Side-chain changes in an antibody Fv modelled against a Pasteurellaceae HMA domain

The site on this target, an HMA (heavy-metal-associated) domain-containing protein from Pasteurellaceae, posed a problem of mixed chemistry. Leucines, an isoleucine, tyrosines and cysteines lay close to lysines, a glutamate, a glutamine and a histidine, spread over helices, loops and strands. A binder had to cover nonpolar surface without stranding the neighbouring polar groups away from water. All structures and outcomes described here were computed, and none was tested in the laboratory.

Target sequence, possibly one domain of the full protein: MKKLIQFPVYVTLFCVMLLNPLHATENNEKHVVIQIKEMTCQLCAYLVNKALRDVKGVISTKASIKEHQVQVIAESDVDNETLKAAIYKLNYTPEIVSTEN

Starting Fv: VH: EVQLQQSGPELEKPGASVKISCMASGYTSTLILMNWVKQSNGKSLEWIGNILTSNGFTRYNQKFKDKATLTVDKSSSTAYMQLKSLTSEDSAVYYCAREDLDEEKAEPEVYWGQGTSVTVSS VL: DIVMTQSPATLSVTPGDRVSLSCRASQSDIYLLHWYQQKSHESPRLLIKYTSSSGIPSRFSGSGSGSDFTLSINSVEPEDVGVYYCQNYYALPPTFGSGTKLEIK

Here is the predicted structure of the unmutated complex.
């Protein structure tokens, strides 16, 4: 059970994706910064990263406990409301700070 | 090895305030969450709240939000908890518990202070 | 708040016994549960970091899921005397059980 937190299958798949840099550069990406005031603990940040990374079209995430924010790189057709919904399911309060294409 | 040193025992009167310190040494991490825990009569453990040392952001157990105030002094690597309006129910041992955080992991490394006894006499 | 219920309150054993300590949560879907050991006049010590894993020393192990969790000691030694707490680490506030005191007969 505790080994599920260390997801070797997901890590392997993520590493394979990173080793295959297939050009999310066709102006199809957006960078979204989301404020999450409740993200004040390590498990909180882990769950935010995991929930967002499970959204189709999300390329990468970087949660910051210090800033109470997560930076999301996603395909440009991913709706910001879909990102917020994933965070809302954790019972957290997302606010979009910025979106840049 | 991380070590936490808490301030010494306190004997206080009802209605007074007390400020307990928790000083860390052996720092290797910059992302630290300092927790405070109350232990009554050597039995019950209750989480009081925590503070993120980098920016001072706090979370409180609602039971303690009007009792405890958490602060940090980054220059001395010291966390503080102030307890106000002391009553005999505040008599307990109080621990600081440090979490060294890594946002890519589910669970932090955790280190405990030696505890500070607070006795409130009438 | 999630209530953590531990049983028994006191467990008296003979060295070498295999024992189990129970911890039940008031909600299912507890993601992470910690076990602490507190010896007399000491601060709590994290014994089992994950819900289901071997502890240190290896005679300690945790098991369970959902709302029912067990700490097992496969051969109690005299040095194991103390109080054992489970802790819900998943939700805020983190909450502790009332503890199980382990004694030697």
């Amino acid at each position: 059970m505790k080994k599920l937190i260390q997801f070797p299958v997901y890590v392997t798949l993520f590493c394979v994706m990173l080793l295959n840099p297939l050009h999310a550069t066709e102006n199809n990406e957006k960078h979204v910064v989301i404020q999450i005031k409740e993200m004040t603990c390590q498990l909180c940040a882990y769950l935010v990263n995991k929930a967002l990374r499970d959204v189709k079209g999300v390329i990468s995430t970087k949660a910051s406990i210090k800033e109470h924010q997560v930076q999301v790189i996603a395909e440009s057709d991913v709706d910001n409301e879909t990102l917020k919904a994933a965070i809302y399911k954790l019972n957290y309060t997302p606010e979009i700070v910025s979106t840049e294409n | 090895e991380v070590q936490l040193q808490q301030s010494g025992p306190e004997l206080e009167k009802p209605g007074a305030s007390v400020k307990i310190s928790c000083m860390a040494s052996g720092y290797t991490s910059t992302l630290i969450l300092m927790n405070w825990v109350k232990q009554s009569n050597g039995k019950s453990l209750e989480w009081i709240g925590n503070i993120l040392t980098s920016n001072g952001f706090t979370r409180y157990n609602q039971k303690f939000k009007d009792k405890a105030t958490l602060t940090v002094d980054k220059s001395s690597s010291t966390a503080y908890m102030q307890l106000k309006s002391l009553t005999s129910e505040d008599s307990a041992v109080y621990y600081c518990a440090r979490e060294d955080l890594d946002e890519e992991k589910a669970e932090p490394e955790v280190y405990w202070g030696q505890g500070t006894s607070v006795t409130v006499s009438s | 708040d999630i209530v953590m219920t531990q049983s028994p309150a006191t467990l008296s054993v003979t060295p070498g016994d295999r024992v189990s300590l129970s911890c039940r949560a008031s909600q299912s879907d507890i993601y992470l549960l910690h076990w602490y050991q507190q010896k007399s006049h000491e601060s709590p010590r994290l014994l089992i970091k994950y819900t289901s894993s071997s502890g240190i020393p290896s005679r300690f192990s945790g098991s369970g899921s959902g709302s029912d969790f067990t700490l097992s000691i496969n051969s109690v030694e005299p040095e194991d005397v103390g109080v054992y707490y489970c802790q819900n680490y998943y939700a805020l506030p983190p909450t502790f059980g009332s503890g199980t005191k382990l004694e030697i007969k």

HC and LC denote the binder's heavy and light chains, each numbered sequentially rather than by an antibody scheme. Every mutant was made from, and compared with, the best design so far, called the reference. The first reference was the starting Fv, which the model could not place reliably on the target.

(1) HC leucine 52 to aspartate, in CDR-H2, was combined with HC lysine 105 to tyrosine, in CDR-H3. The mutant ranked lower. One change put a carboxylate in place of a hydrocarbon side chain, and the other exchanged a flexible cation for an aromatic ring. Neither mutant nor reference had a dependable pose, so contacts could not explain the difference.

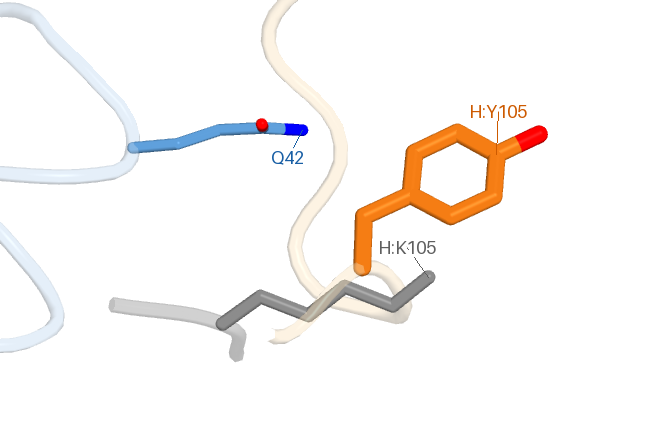
HC lysine 105 to tyrosine near target Gln42, with the old binder laid onto the new pose; in the close-ups the old side chain is gray, the new one orange and the target blue. Dashes in these pictures mark polar contacts in a single prediction; the discussion ignores those that don't recur across predictions.

(2) HC lysine 105 to histidine and HC glutamate 107 to histidine, both in CDR-H3, were predicted to weaken binding. Two opposite charges gave way to imidazole rings that would be mostly neutral. The placement of the Fv remained uncertain, and no interaction could be assigned to either ring.

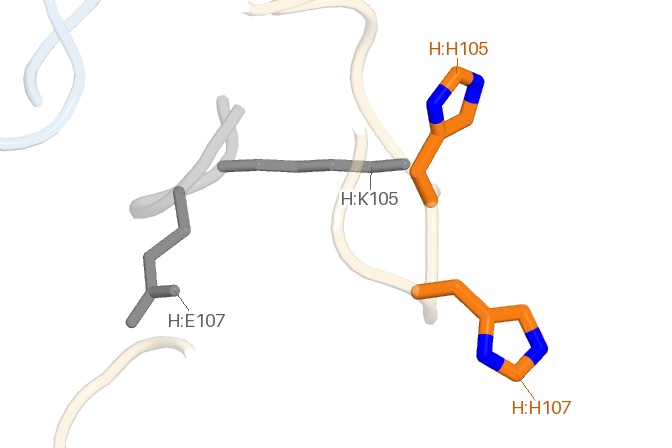
HC lysine 105 to histidine and HC glutamate 107 to histidine, with the old binder laid onto the new pose and no target residue close enough to be drawn.

(3) With HC serine 54 to valine in CDR-H2 and HC aspartate 102 to glutamate in CDR-H3, predicted binding was reduced. Valine replaced a hydroxyl-bearing side chain with a branched nonpolar one, while glutamate kept the negative charge and extended its reach. Again no settled complex emerged from which to read a cause.

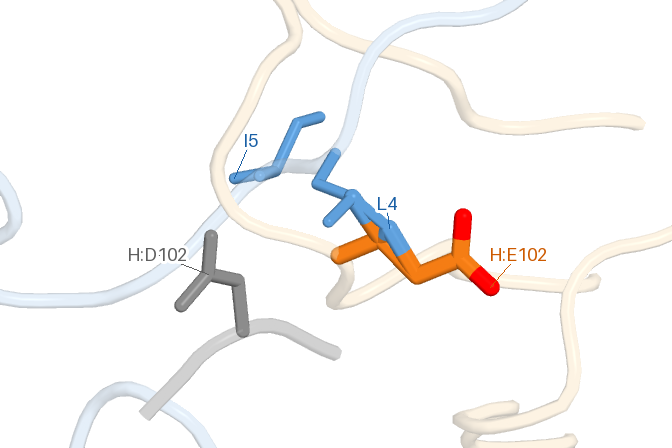
HC aspartate 102 to glutamate near target Leu4 and Ile5, with the old binder laid onto the new pose.

(4) HC aspartate 102 to glutamate was next paired with HC glutamate 103 to glycine, and the modelled interaction got weaker. Glycine removed an acidic side chain and would be expected to make CDR-H3 more flexible, but the pose was too uncertain to show whether this mattered. The starting Fv remained the reference.

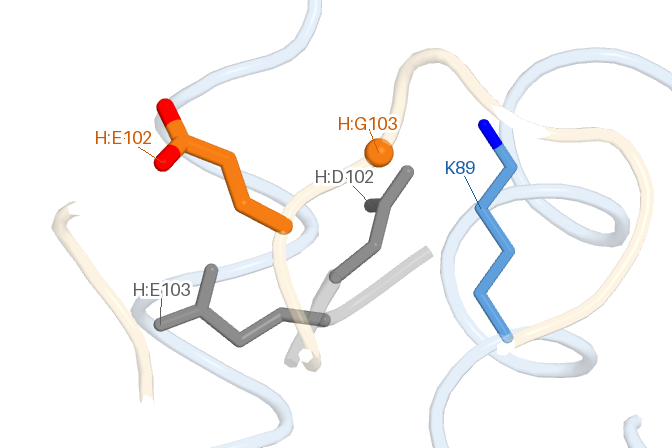
HC glutamate 103 to glycine and HC aspartate 102 to glutamate near target Lys89, with the old binder laid onto the new pose.

(5) HC asparagine 55 to aspartate, in CDR-H2, together with HC alanine 106 to leucine, in CDR-H3, was predicted to strengthen binding. The Fv now adopted a defined pose, in which HC Asp55 formed a hydrogen bond to target His68 on a strand and HC Leu106 rested against target Tyr46 on a helix. A carboxylate is a good acceptor for an imidazole NH, and leucine can cover an aromatic face that alanine would scarcely reach. The pair may thus have anchored separate parts of the site, although their contributions could not be told apart. Both changes entered the reference.

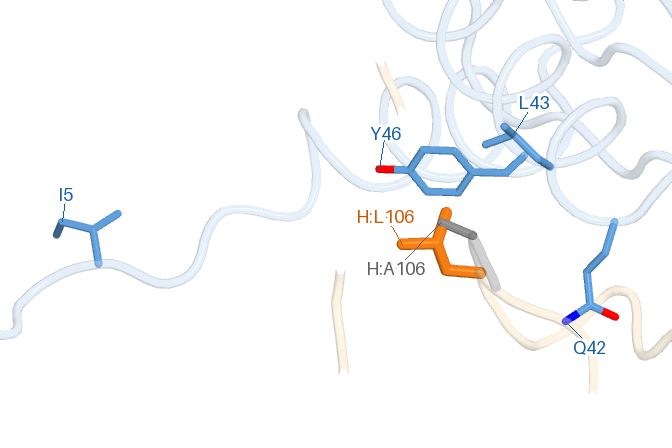
HC alanine 106 to leucine, with target Gln42, Leu43, Tyr46 and Ile5.

(6) HC leucine 52 to phenylalanine, a single change in CDR-H2, was predicted to be harmful. The leucine had lain against target Ile65, an aliphatic pairing, and with phenylalanine the pose became unreliable. Since both residues are hydrophobic, shape was the likelier cause, with a larger, flat ring fitting this spot less well. Aspartate had also appeared here in a lower-ranked mutant, though alongside another change.

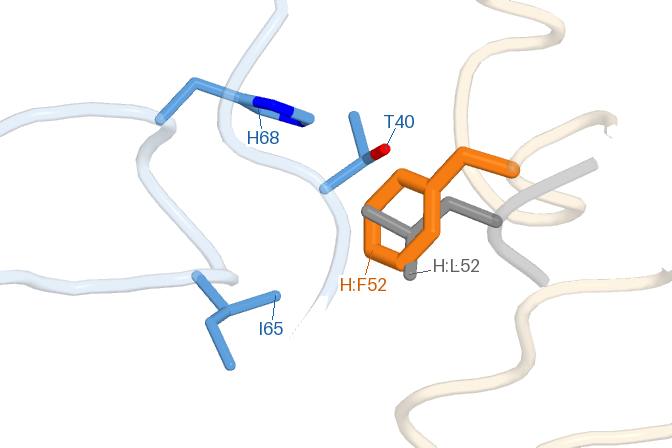
HC leucine 52 to phenylalanine, with target Thr40, Ile65 and His68.

(7) The mutant carrying HC aspartate 100 to glutamate and HC proline 108 to serine, both in CDR-H3, ranked lower. In the reference, HC Asp100 only grazed target Gln42, whereas the ring of HC Pro108 sat against it. The mutant had no well-defined placement. Proline restricts the backbone, so serine may have loosened the loop as well as removing a contact surface, but the longer acid could also have been responsible.

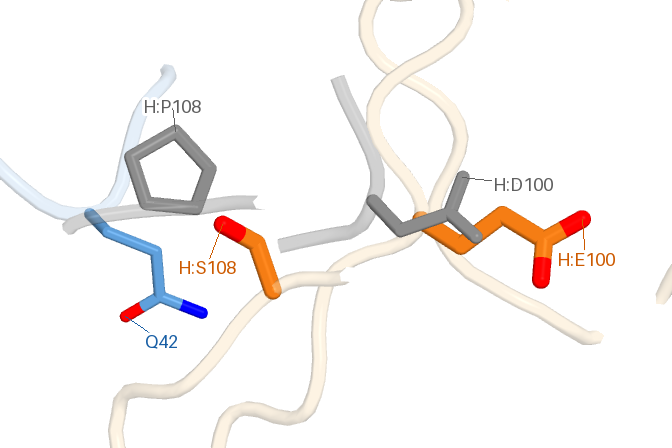
HC proline 108 to serine and HC aspartate 100 to glutamate, with target Gln42.

(8) Predicted binding was reduced by HC leucine 101 to serine with HC glutamate 103 to serine, again in CDR-H3. Both original residues had leaned on target Ile65, and HC Glu103 had also made a hydrogen bond to its backbone. After the changes the model no longer found a consistent pose. The serines were probably too short to cover the isoleucine or preserve that bond.

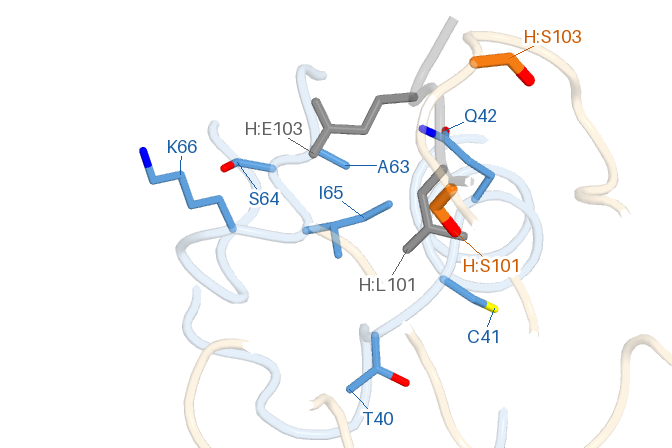
HC leucine 101 to serine and HC glutamate 103 to serine, with target residues including Cys41, Gln42, Ile65 and Lys66.

(9) When HC leucine 101 to arginine, in CDR-H3, was combined with LC tyrosine 31 to arginine, in CDR-L1, the modelled interaction got much weaker. HC Leu101 had contacted target Ile65 and LC Tyr31 had covered target Leu47; the mutant could not be positioned with confidence. Each change brought a charged guanidinium group to a nonpolar contact, where shedding its water would be costly. Either or both may have caused the large drop.

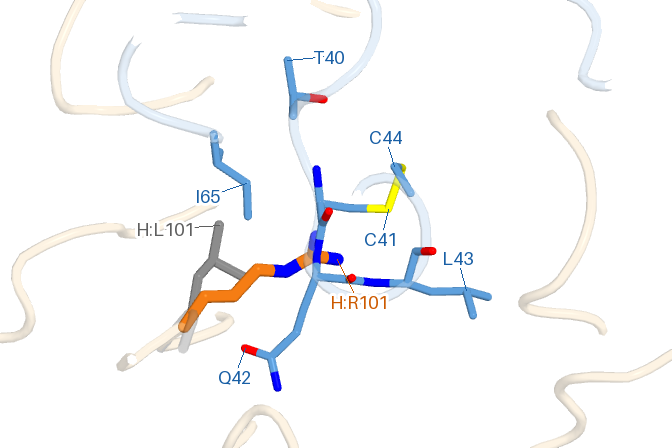
HC leucine 101 to arginine among target Thr40 to Cys44 and Ile65, with the mutant laid onto the earlier design's pose.

(10) HC lysine 105 to asparagine, in CDR-H3, and LC tyrosine 90 to methionine, in CDR-L3, were together predicted to weaken binding. HC Asn105 kept the hydrogen bond to target Gln42, as might be expected of a bond made through the binder's backbone. LC Tyr90 had lain on target Leu47, but the methionine met target Leu43 instead. Elsewhere, HC Leu33 lost contact with target Cys41, and HC Glu107 lost its backbone hydrogen bond to target Gln42. Replacing the ring with a flexible chain may have shifted the interface, although an effect of the asparagine could not be excluded.

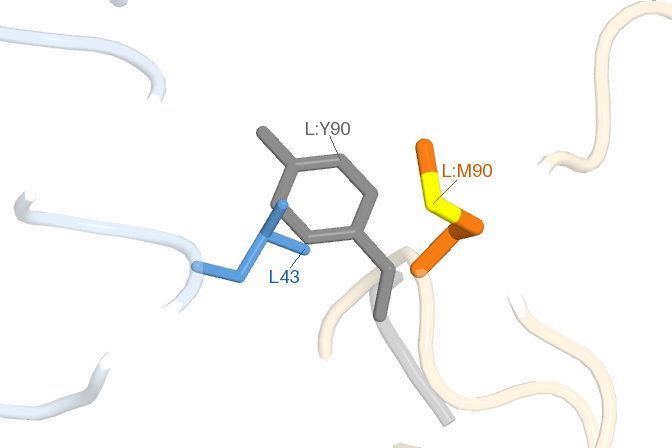
LC tyrosine 90 to methionine near target Leu43, with the old binder laid onto the new pose.

(11) HC leucine 101 to glutamine, in CDR-H3, with LC leucine 32 to phenylalanine, in CDR-L1, improved predicted binding. HC Gln101 retained the leucine's contact with target Ile65, also reached target Cys41 and Gln42, and formed a hydrogen bond to the Gln42 backbone. Unlike serine or arginine, glutamine offers both length and a neutral polar tip, which plausibly suited this border between nonpolar side chains and exposed backbone. LC Leu32 had touched only target Leu43, whereas the broader phenylalanine spanned target Leu43, Tyr46 and Leu47. Neither change was tested alone, and both were carried forward.

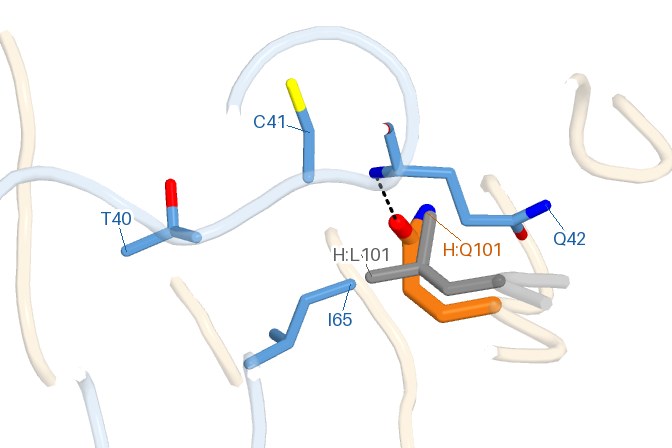
HC leucine 101 to glutamine, with target Thr40, Cys41, Gln42 and Ile65.

(12) HC aspartate 55 to phenylalanine, in CDR-H2, ranked far lower. The aspartate had been hydrogen-bonded to target His68, a role that a phenyl ring cannot fill, and the mutant lacked a credible pose. This single change suggested that the position needed a small polar acceptor. It did not distinguish the loss of the bond and charge from the addition of bulk.

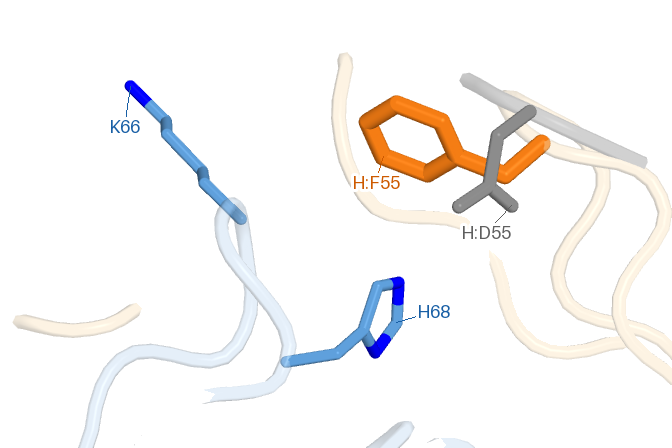
HC aspartate 55 to phenylalanine, with target Lys66 and His68.

(13) HC leucine 31 to phenylalanine, in CDR-H1, and LC tyrosine 89 to glycine, in CDR-L3, were predicted to be harmful as a pair. The HC residue moved from target Ile65 to the adjacent Lys66. LC Tyr89 had nestled against target Leu43, with which the glycine kept only marginal contact. Both changes therefore uncovered aliphatic target surface, a plausible reason for the decline.

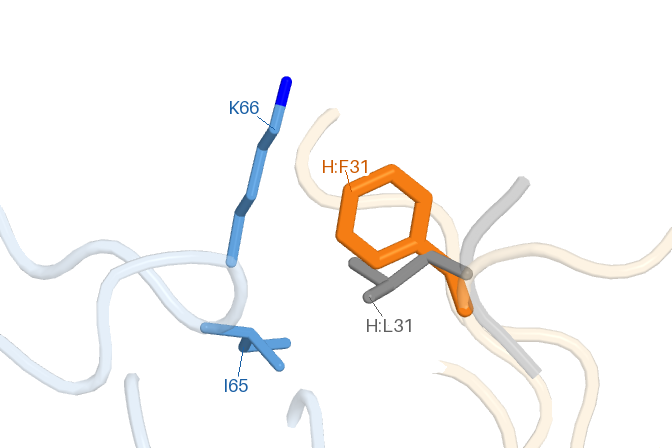
HC leucine 31 to phenylalanine, with target Ile65 and Lys66.

(14) With LC tyrosine 90 to phenylalanine and LC alanine 91 to leucine, both in CDR-L3, the modelled interaction got stronger. The tyrosine had contacted target Leu47, while the phenylalanine lay among target Cys44, Leu47, Leu90 and Tyr92. LC Ala91 had made no persistent contact, and the leucine merely brushed target Asn91. HC Glu107 gained contact with target Leu43, and HC Gln101 no longer rested against target Gln42. Removing the hydroxyl while keeping the ring, which methionine had not done, may have allowed a closer fit in this largely nonpolar patch. That reading remained an inference because the changes came together. Both joined the reference.

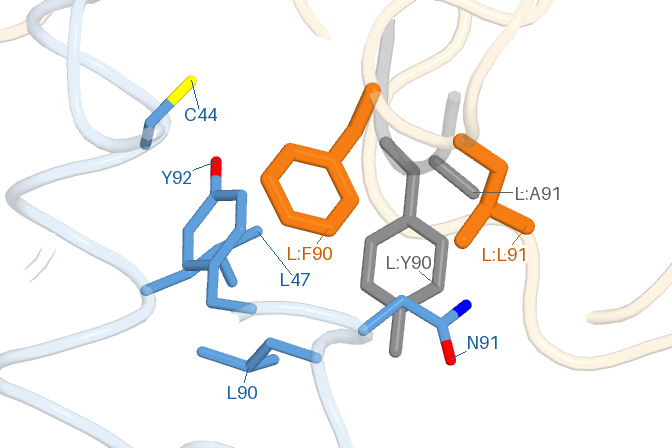
LC tyrosine 90 to phenylalanine and LC alanine 91 to leucine, with target Cys44, Leu47, Leu90, Asn91 and Tyr92.

(15) HC phenylalanine 57 to tyrosine, in CDR-H2, was predicted to be helpful. Both rings lay against target Lys37, Glu38, Thr40 and His68, and no new hydrogen bond appeared, so the contacts did not explain the gain. A hydroxyl may simply have been more compatible with these polar surroundings. The tyrosine was retained.

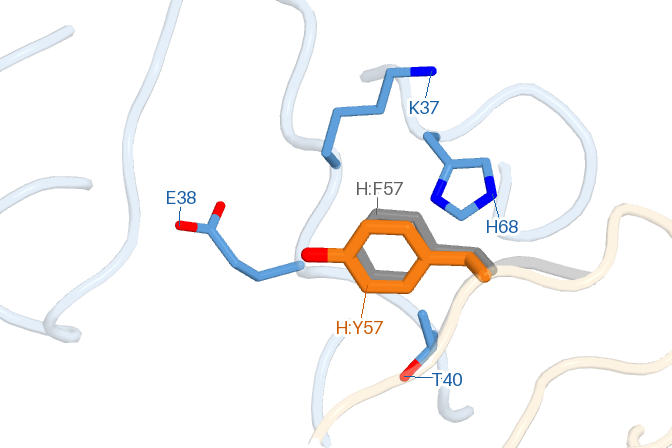
HC phenylalanine 57 to tyrosine, with target Lys37, Glu38, Thr40 and His68.

(16) HC arginine 59 to tyrosine, in CDR-H2, with HC proline 108 to asparagine, in CDR-H3, greatly reduced predicted binding. The arginine had lain along target Glu38 and hydrogen-bonded to its backbone. Tyrosine kept the contact but lost the bond, along with a positive charge beside an acidic residue. HC Asn108 only skimmed target Gln42, against which the proline had sat. Contacts also disappeared between LC Tyr31 and target Leu47, LC Tyr89 and target Cys41, and LC Phe90 and target Cys44, suggesting that the two HC changes had disturbed the seating of the whole Fv.

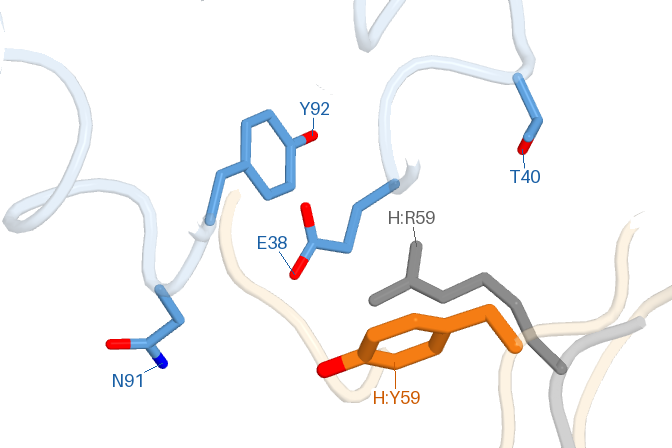
HC arginine 59 to tyrosine, with target Glu38, Thr40, Asn91 and Tyr92.

Mutant 15 was the best design overall. It carried HC Asp55, Tyr57, Gln101 and Leu106 and LC Phe32, Phe90 and Leu91. It ranked far higher than the starting Fv, although its interface was predicted with only moderate confidence.

Final Fv: VH: EVQLQQSGPELEKPGASVKISCMASGYTSTLILMNWVKQSNGKSLEWIGNILTSDGYTRYNQKFKDKATLTVDKSSSTAYMQLKSLTSEDSAVYYCAREDQDEEKLEPEVYWGQGTSVTVSS VL: DIVMTQSPATLSVTPGDRVSLSCRASQSDIYFLHWYQQKSHESPRLLIKYTSSSGIPSRFSGSGSGSDFTLSINSVEPEDVGVYYCQNYFLLPPTFGSGTKLEIK

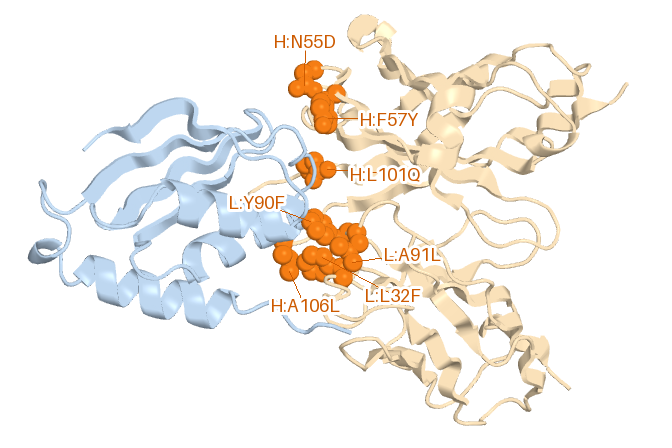
The whole final complex, with the target pale blue, the binder pale orange and the side chains that differ from the start as orange spheres.

The predictions favored aromatic and aliphatic cover for the target's helical face. LC Tyr31, Phe32, Tyr89 and Phe90, with HC Leu106, shared the surface formed by target Cys41, Leu43, Cys44, Tyr46, Leu47, Leu90 and Tyr92. Around target Thr40, Cys41 and Ile65, the best design kept leucines at HC 31, 33 and 52, with a long, neutral amide at HC 101 and HC Glu103 bonded to the Ile65 backbone. Target Gln42 was held by HC Gln101, HC Pro108 and backbone hydrogen bonds from HC Asp102, Lys105 and Glu107, so the shape of CDR-H3 probably mattered as much as its side chains. At the polar edge, the predictions favored a small acceptor at HC 55 for target His68, tyrosine at HC 57, and a long, cationic donor at HC 59 for target Glu38.

The clearest changes to avoid, each tested alone, were phenylalanine at HC 52 and at HC 55. On the less certain evidence of paired changes, the predictions also disfavored arginine at nonpolar contacts, short side chains at HC 101 and 103, loss of the rings at LC 89 and 90, and replacement of HC Arg59 or Pro108.